The starting design is a 73-residue minibinder that rests two of its helices against a mostly helical patch of nucleoside diphosphate kinase from Protostomia.

Target sequence: MQKLQLSLAIIKPHAVKNPVALSYIRNVIKNSFIVVKTRRICLEKETAEDFYKEHIQKFFFNRLITFMTSGSIDLHIISHTNAVKLWRKMLGPTKVYKAQFEEPNCLRGMFGISDTRNVAHGSDSVTSAEREIKFFFPEFSFYDWHTHDEITYRKGPIIFNHHLFQHVRKL

Starting binder sequence: SELERILRPIPKGDAEEALRLLEAGRFAEAVELLLKYASIINRVYMYYNRQRETDAGKRFMKALAPGYERASQ

The predicted pose of the binder on its target:
Amino acid sequence: MQKLQLSLAIIKPHAVKNPVALSYIRNVIKNSFIVVKTRRICLEKETAEDFYKEHIQKFFFNRLITFMTSGSIDLHIISHTNAVKLWRKMLGPTKVYKAQFEEPNCLRGMFGISDTRNVAHGSDSVTSAEREIKFFFPEFSFYDWHTHDEITYRKGPIIFNHHLFQHVRKL
Amino acid sequence: SELERILRPIPKGDAEEALRLLEAGRFAEAVELLLKYASIINRVYMYYNRQRETDAGKRFMKALAPGYERASQ
Repeated sequence: MQKLQLSLAIIKPHAVKNPVALSYIRNVIKNSFIVVKTRRICLEKETAEDFYKEHIQKFFFNRLITFMTSGSIDLHIISHTNAVKLWRKMLGPTKVYKAQFEEPNCLRGMFGISDTRNVAHGSDSVTSAEREIKFFFPEFSFYDWHTHDEITYRKGPIIFNHHLFQHVRKL
Repeated sequence: SELERILRPIPKGDAEEALRLLEAGRFAEAVELLLKYASIINRVYMYYNRQRETDAGKRFMKALAPGYERASQ
């Protein structure tokens, strides 16, 4: 088995509020990835503005911040040998109309409402995943991951903890 | 009806039974039947969510809760 790649999944507020969507998305994540960390938070306005600061001059910036702070989000550090690409493939096209027409069974095709309310975020590269994980999980040690933890997850034994919504080492 | 249109893509037997259950207010049974049709139950959820202040909407949301309540909180 090749080394596990990390990505960041963010389930957006409208999807967290929808129990049908959330249950489906959580099952997809649990069944397709090793879930390293899970955290539910509600973003502070300032934190959301910092995360999206590259968009501060865009006409949609205020709408984006208002949406992303409108309710809880779920953060998942997910792993798989191709985590970045696999998660984004499951999400489908960022434009919800396109997803609904071309890939109705992808997550955005099934649960997307609009281009803003487009279900979930997935990191677009390994480099972006590292930056985004550091942003939301500053306590996460990439050194410990690469030197100790990755092989434990990859070779097991591990078990899924339903309360934490994480895979944990089976003792 | 709008529910009929929502249910049209699934097999006719299941669509007719789901509609009968929903119209009779037997929401828990309808949810159980529709669990295997994720995009369809989402559209049924959206239908009742638009009327979440009504008795029917409130009762549908409560019937959903056993499998989904923790995830939405």

Every structure and outcome described here is a computed prediction, and none has been measured in an experiment.

On the binder's helix 4, A38 lies against target Y24, and S39 against target M110. Binder N42 hydrogen bonds to target N18 and the backbone of M110 while touching F111, and binder Y45 covers target N18, P19 and V20. On helix 5, L64 meets target V20, Y68 spans target P19, V20 and S23, and A71 touches target L22. Each variant is made from, and compared with, the best design so far, called the incumbent. All substitutions are in the binder.

## Variant 1: A38P

True or false: with A38P, the binder is no longer predicted to bind as well as the starting design.

Prediction: False; it binds far better. A38 touches only target Y24, whereas proline reaches both Y24 and M110, although neighboring binder S39 loses its close contact with M110. The proline ring probably fits these two largely nonpolar side chains better than a lone methyl group does. This variant becomes the incumbent.

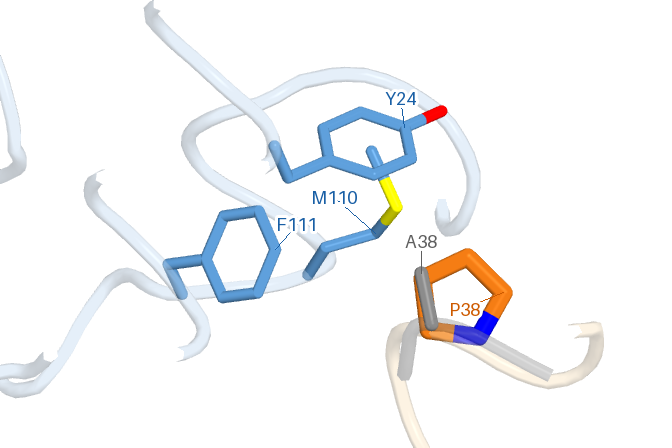
A38P with target Y24, M110 and F111, showing the old side chain in gray, the new one in orange and target residues in blue. Dashes in these pictures mark polar contacts in a single prediction; the discussion ignores those that don't recur across predictions.

## Variant 2: I41W/N42S

True or false: I41W/N42S would boost the binder's predicted affinity.

Prediction: False; affinity drops sharply. In the incumbent, I41 rests on target V20 and N42 hydrogen bonds to target N18 and M110. The variant has no reliable bound structure. Tryptophan may be too bulky, or serine too short to make those bonds, but their effects cannot be separated here.

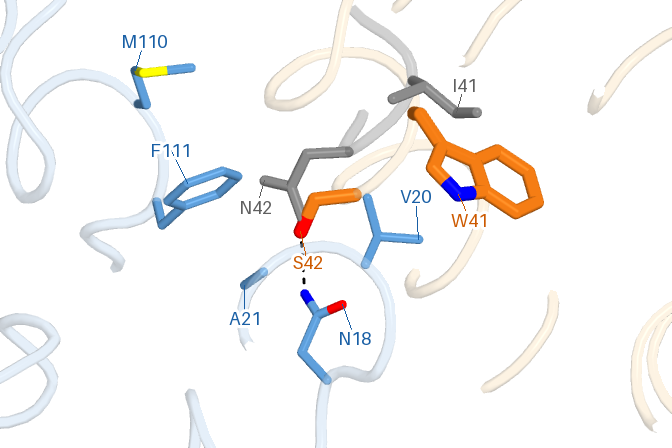
I41W/N42S with target N18, V20, A21, M110 and F111.

## Variant 3: N42V

What is the expected binding consequence of N42V?

Prediction: Decline, and a large one. Valine is close to asparagine in size, but its side chain cannot hydrogen bond to target N18 or the M110 backbone. Losing those bonds is a plausible cause, though the variant's placement is too uncertain to show new contacts. The incumbent keeps N42.

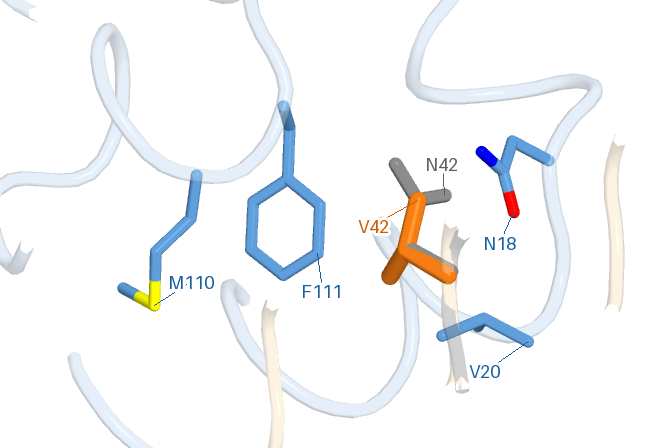
N42V laid onto the incumbent's pose, with target N18, V20, M110 and F111.

## Variant 4: N42F

Is the modelled interaction likely to be reinforced by N42F?

Prediction: No, likely severely undermined. An aromatic ring might seem a good partner for target F111, which N42 touches, yet no dependable binding arrangement emerges. Extra nonpolar surface apparently cannot replace the amide's hydrogen bonds, and the ring may also crowd the site.

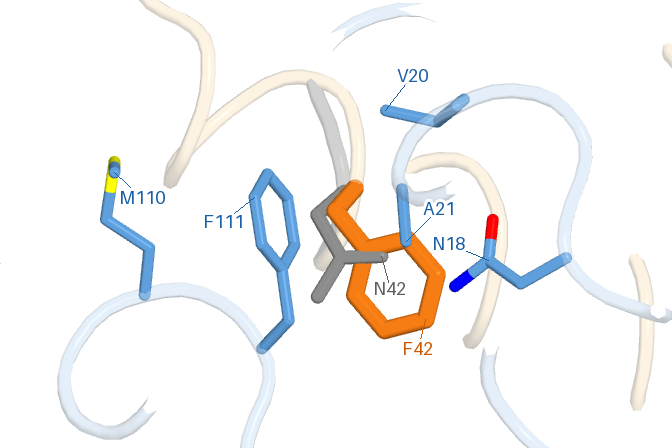
N42F laid onto the incumbent's pose, with target N18, V20, A21, M110 and F111.

## Variant 5: Y45E

True or false: with Y45E, predicted binding falls short of the incumbent's.

Prediction: True, by a wide margin. Y45 spreads its ring over target N18, P19 and V20, and with glutamate there the binder cannot be placed with any certainty. A shorter, charged side chain is probably a poor cover for nonpolar proline and valine.

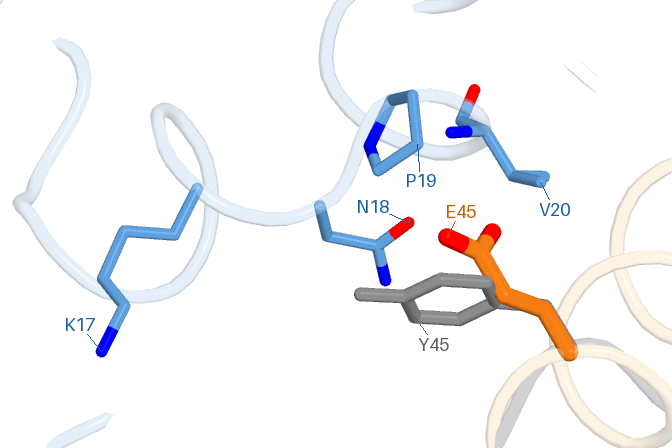
Y45E laid onto the incumbent's pose, with target K17, N18, P19 and V20.

## Variant 6: L64Y

True or false: L64Y would raise the computed affinity for the target.

Prediction: False; affinity goes far down. L64 makes a nonpolar contact with target V20, while the tyrosine variant yields no trustworthy complex. The space may not accommodate a longer, rigid side chain tipped with a hydroxyl. L64 stays.

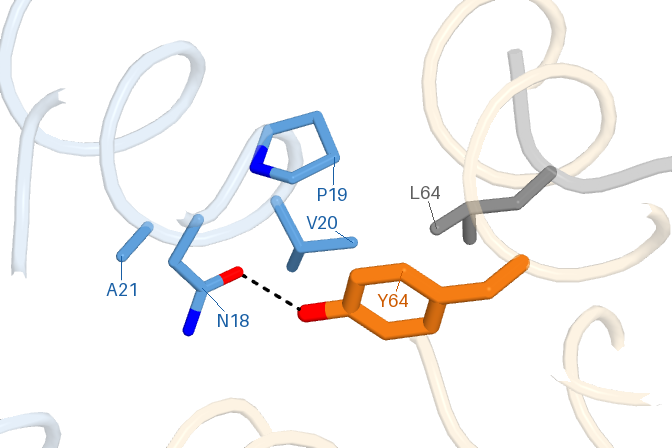
L64Y with target N18, P19, V20 and A21.

## Variant 7: Y45L

Which verdict describes the predicted effect of Y45L on binding?

Prediction: Decline. The loss is large, and how the variant would sit is unclear. Leucine is hydrophobic, so that property alone seems insufficient at this position. Target N18, P19 and V20 may need the broad, flat face that tyrosine offers.

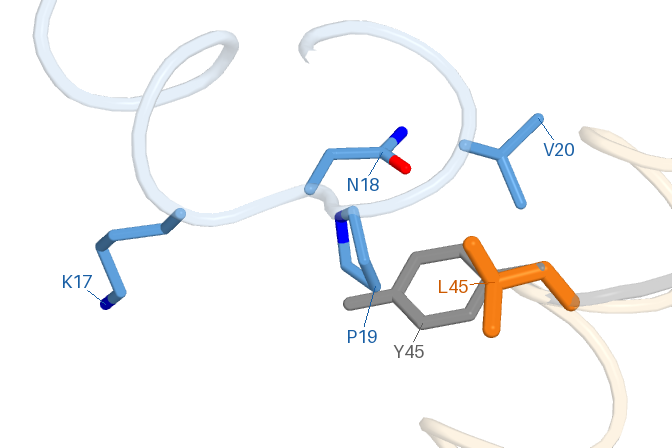
Y45L laid onto the incumbent's pose, with target K17, N18, P19 and V20.

## Variant 8: Q73E

Is Q73E expected to reinforce the interaction with the target?

Prediction: No, it likely leaves it about as it is. Q73, the binder's last residue, only grazes target N27, K30 and H162, and glutamate holds no lasting contact. Elsewhere, binder Y68 picks up a contact with target P19, to no evident benefit. The chain end appears to contribute little, and the incumbent stands.

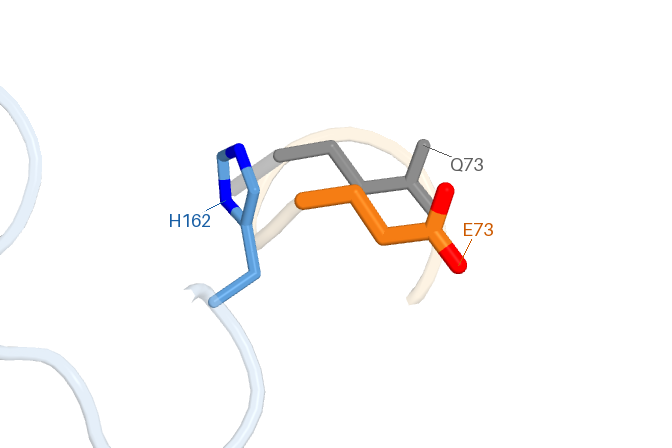
Q73E with target H162.

## Variant 9: N42Y

True or false: with N42Y, the binder is no longer expected to hold the target as well as the incumbent does.

Prediction: True, it binds far less well. The hydrogen-bonded fit of N42 against target N18 and M110 gives way to an unresolved placement. Tyrosine can hydrogen bond too, but its hydroxyl lies much farther from the backbone, suggesting that reach matters as well as polarity.

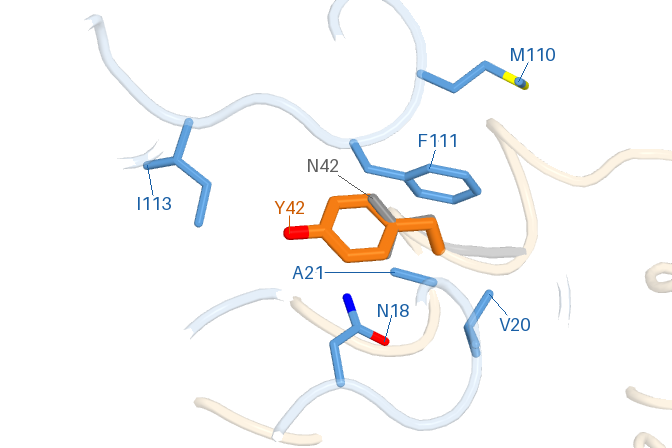
N42Y laid onto the incumbent's pose, with target N18, V20, A21, M110, F111 and I113.

## Variant 10: Y45Q

True or false: Y45Q would boost the modelled affinity.

Prediction: False; affinity falls steeply. Glutamine replaces the ring that covers target N18, P19 and V20, and no convincing bound arrangement remains. Because glutamine is neutral, charge alone is unlikely to explain the result with glutamate. The missing ring is the common factor.

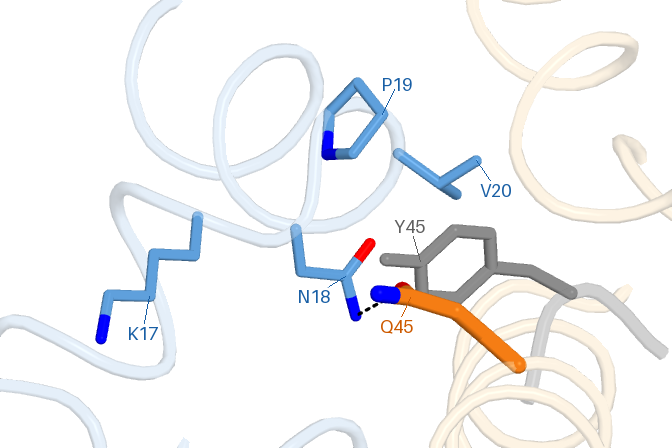
Y45Q with target K17, N18, P19 and V20.

## Variant 11: L64Y/A71S

What does L64Y/A71S mean for predicted binding?

Prediction: Decline, a severe one. In the incumbent, L64 touches target V20 and A71 makes a backbone hydrogen bond to target N27. The variant's contacts cannot be reliably assigned. L64Y alone already causes a large predicted loss, so A71S evidently fails to rescue it, and its own effect is unknown.

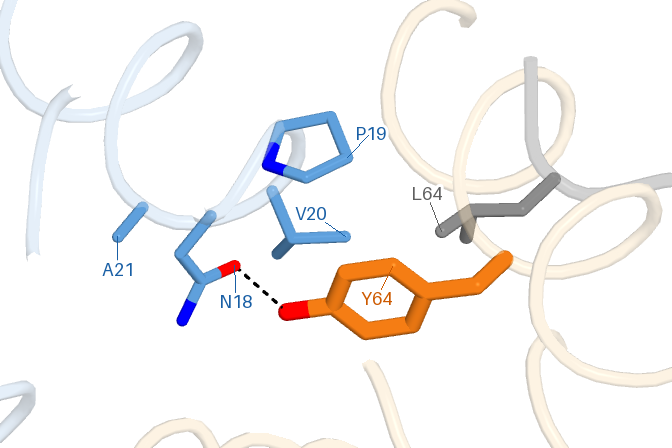
The L64Y substitution with target N18, P19, V20 and A21.

## Variant 12: S39A/I41L

Is the computed interaction likely to be strengthened by S39A/I41L?

Prediction: Yes, likely strengthened. S39 only brushes target P104 and M110, whereas alanine settles against M110. Leucine at 41 keeps the contact that isoleucine makes with target V20. Removing a hydroxyl beside methionine may help, and both new residues generally favor helices, but neither substitution can be credited alone. Both join P38 in the new incumbent.

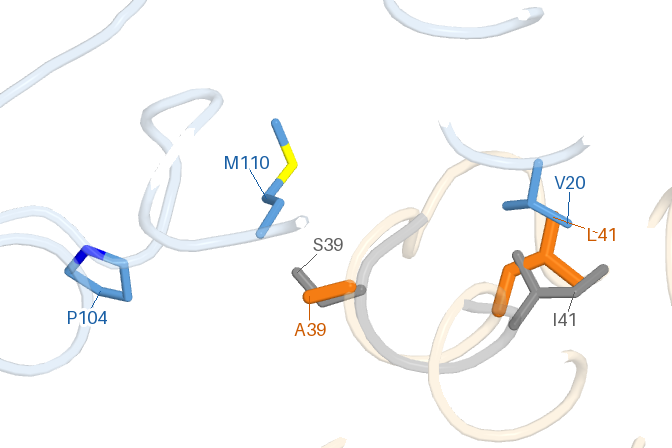
S39A/I41L with target V20, P104 and M110.

## Variant 13: L64F/A71L

True or false: with L64F/A71L, modelled binding is weaker than the incumbent's.

Prediction: True, it binds less well. Phenylalanine touches target P19 and V20, just as L64 now does, and L71 reaches target S23 where A71 has no stable partner. These contacts do not explain the loss. A poor fit for rings at 64 would agree with L64Y, but A71L could also be responsible. Neither is kept.

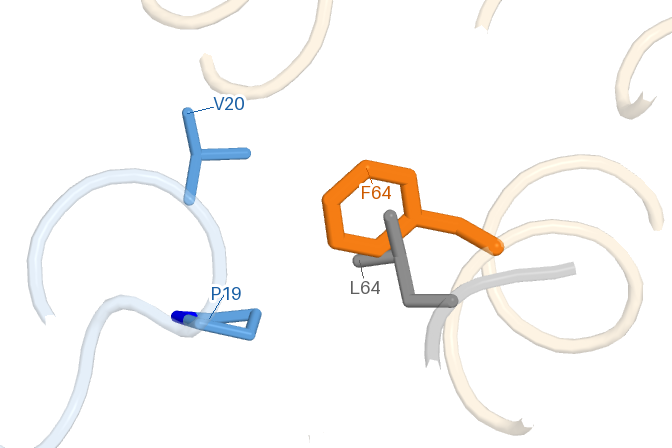
The L64F substitution with target P19 and V20.

## Variant 14: P11S

True or false: P11S would increase the expected affinity.

Prediction: False; affinity stays about level. Position 11 lies in a binder loop, where neither proline nor serine makes a sustained contact with the target. Any added flexibility seems to matter little to the interface, and the incumbent keeps P11.

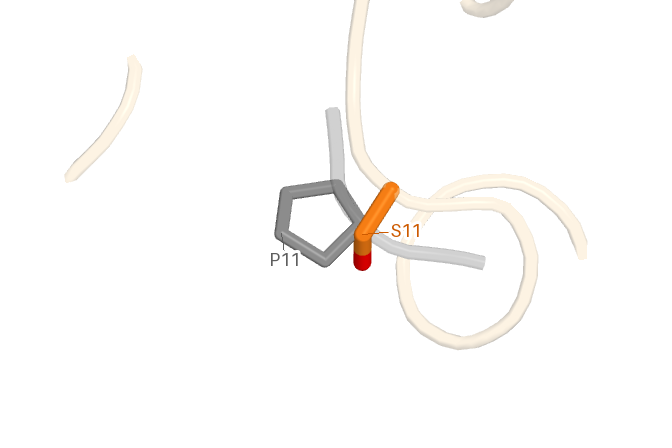
P11S, with no target residue close enough to be drawn.

## Variant 15: Y68L

What verdict sums up the predicted binding consequence of Y68L?

Prediction: Improvement, and a large one. In the incumbent, Y68 lies against target P19 and S23. Leucine keeps both contacts and adds target V20. Its compact, branched side chain probably nestles against this nonpolar patch more readily than a long ring does. L68 is carried forward in the new incumbent.

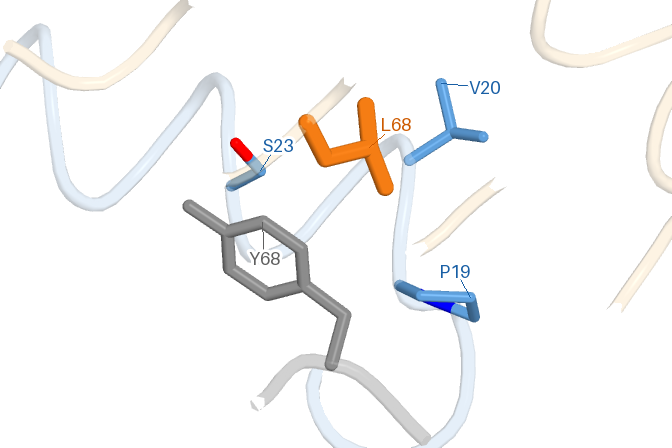
Y68L with target P19, V20 and S23, the old binder laid onto the new pose.

## Variant 16: L68E

Is L68E likely to reinforce the modelled interaction?

Prediction: No, it likely undermines it. Leucine's contacts with target P19, V20 and S23 disappear, and glutamate finds no consistent partner in their place. A carboxylate presumably prefers water to this uncharged surface. The incumbent retains L68.

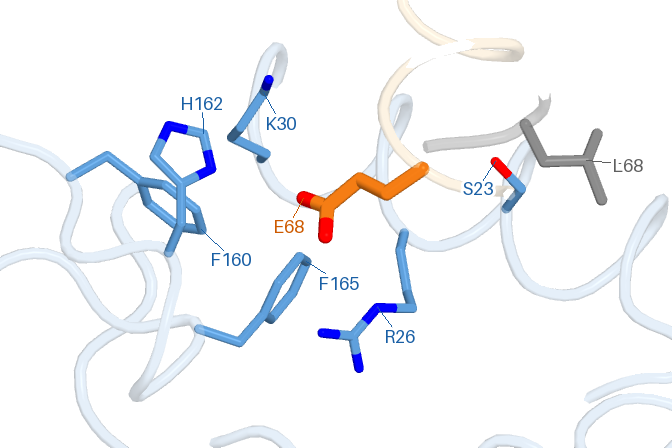
L68E with target S23, R26, K30, F160, H162 and F165, the old binder laid onto the new pose.

## Variant 17: Y45R

True or false: with Y45R, the binder is no longer predicted to bind as well as the incumbent.

Prediction: True, it binds far less well. Arginine still touches target P19 and V20, and it hydrogen bonds to target N18 where tyrosine simply rests against it, so the contacts alone do not account for the loss. A flexible, charged chain may be a poor replacement for a rigid ring, in keeping with the other substitutions at 45. Y45 stays.

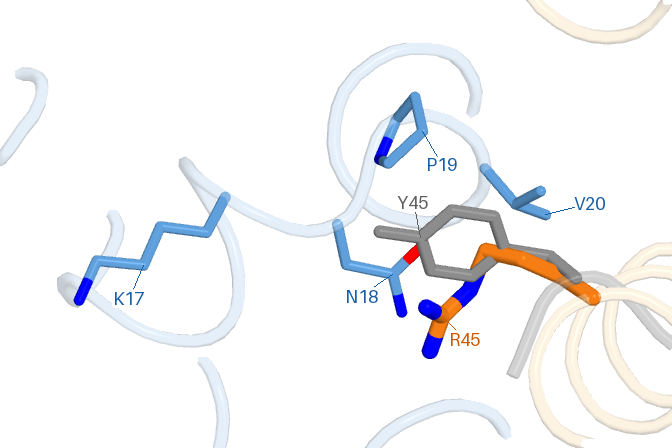
Y45R with target K17, N18, P19 and V20.

## What this target wants

The best design overall is variant 15, which carries A38P/S39A/I41L/Y68L and is predicted to bind far better than the starting design.

Final binder sequence: SELERILRPIPKGDAEEALRLLEAGRFAEAVELLLKYPAILNRVYMYYNRQRETDAGKRFMKALAPGLERASQ

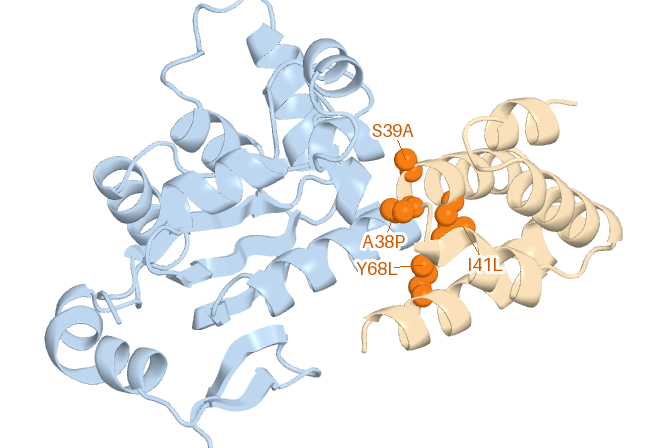
The whole final complex, with the target in pale blue, the binder in pale orange and side chains that differ from the start as orange spheres.

The predictions favor a binder that surrounds target P19 and V20 with nonpolar surface while hydrogen bonding to target N18. On helix 4, they favor asparagine at 42, which in the final design bonds to target N18 and touches F111, and tyrosine at 45, lying across target N18, P19 and V20. Proline is preferred at 38, against target Y24 and M110. Alanine at 39 and leucine at 41, which meet target M110 and V20 respectively, are supported as a pair. On helix 5, leucine is favored at both 64 and 68, where the two side chains converge on target V20.

The substitutions tried at binder positions 11 and 73 make little predicted difference. At the interface, the predictions argue against valine or an aromatic ring at 42, against trading the ring at 45 for a charged, amide or aliphatic side chain, against tyrosine and possibly phenylalanine at 64, and against tyrosine or glutamate in place of leucine at 68.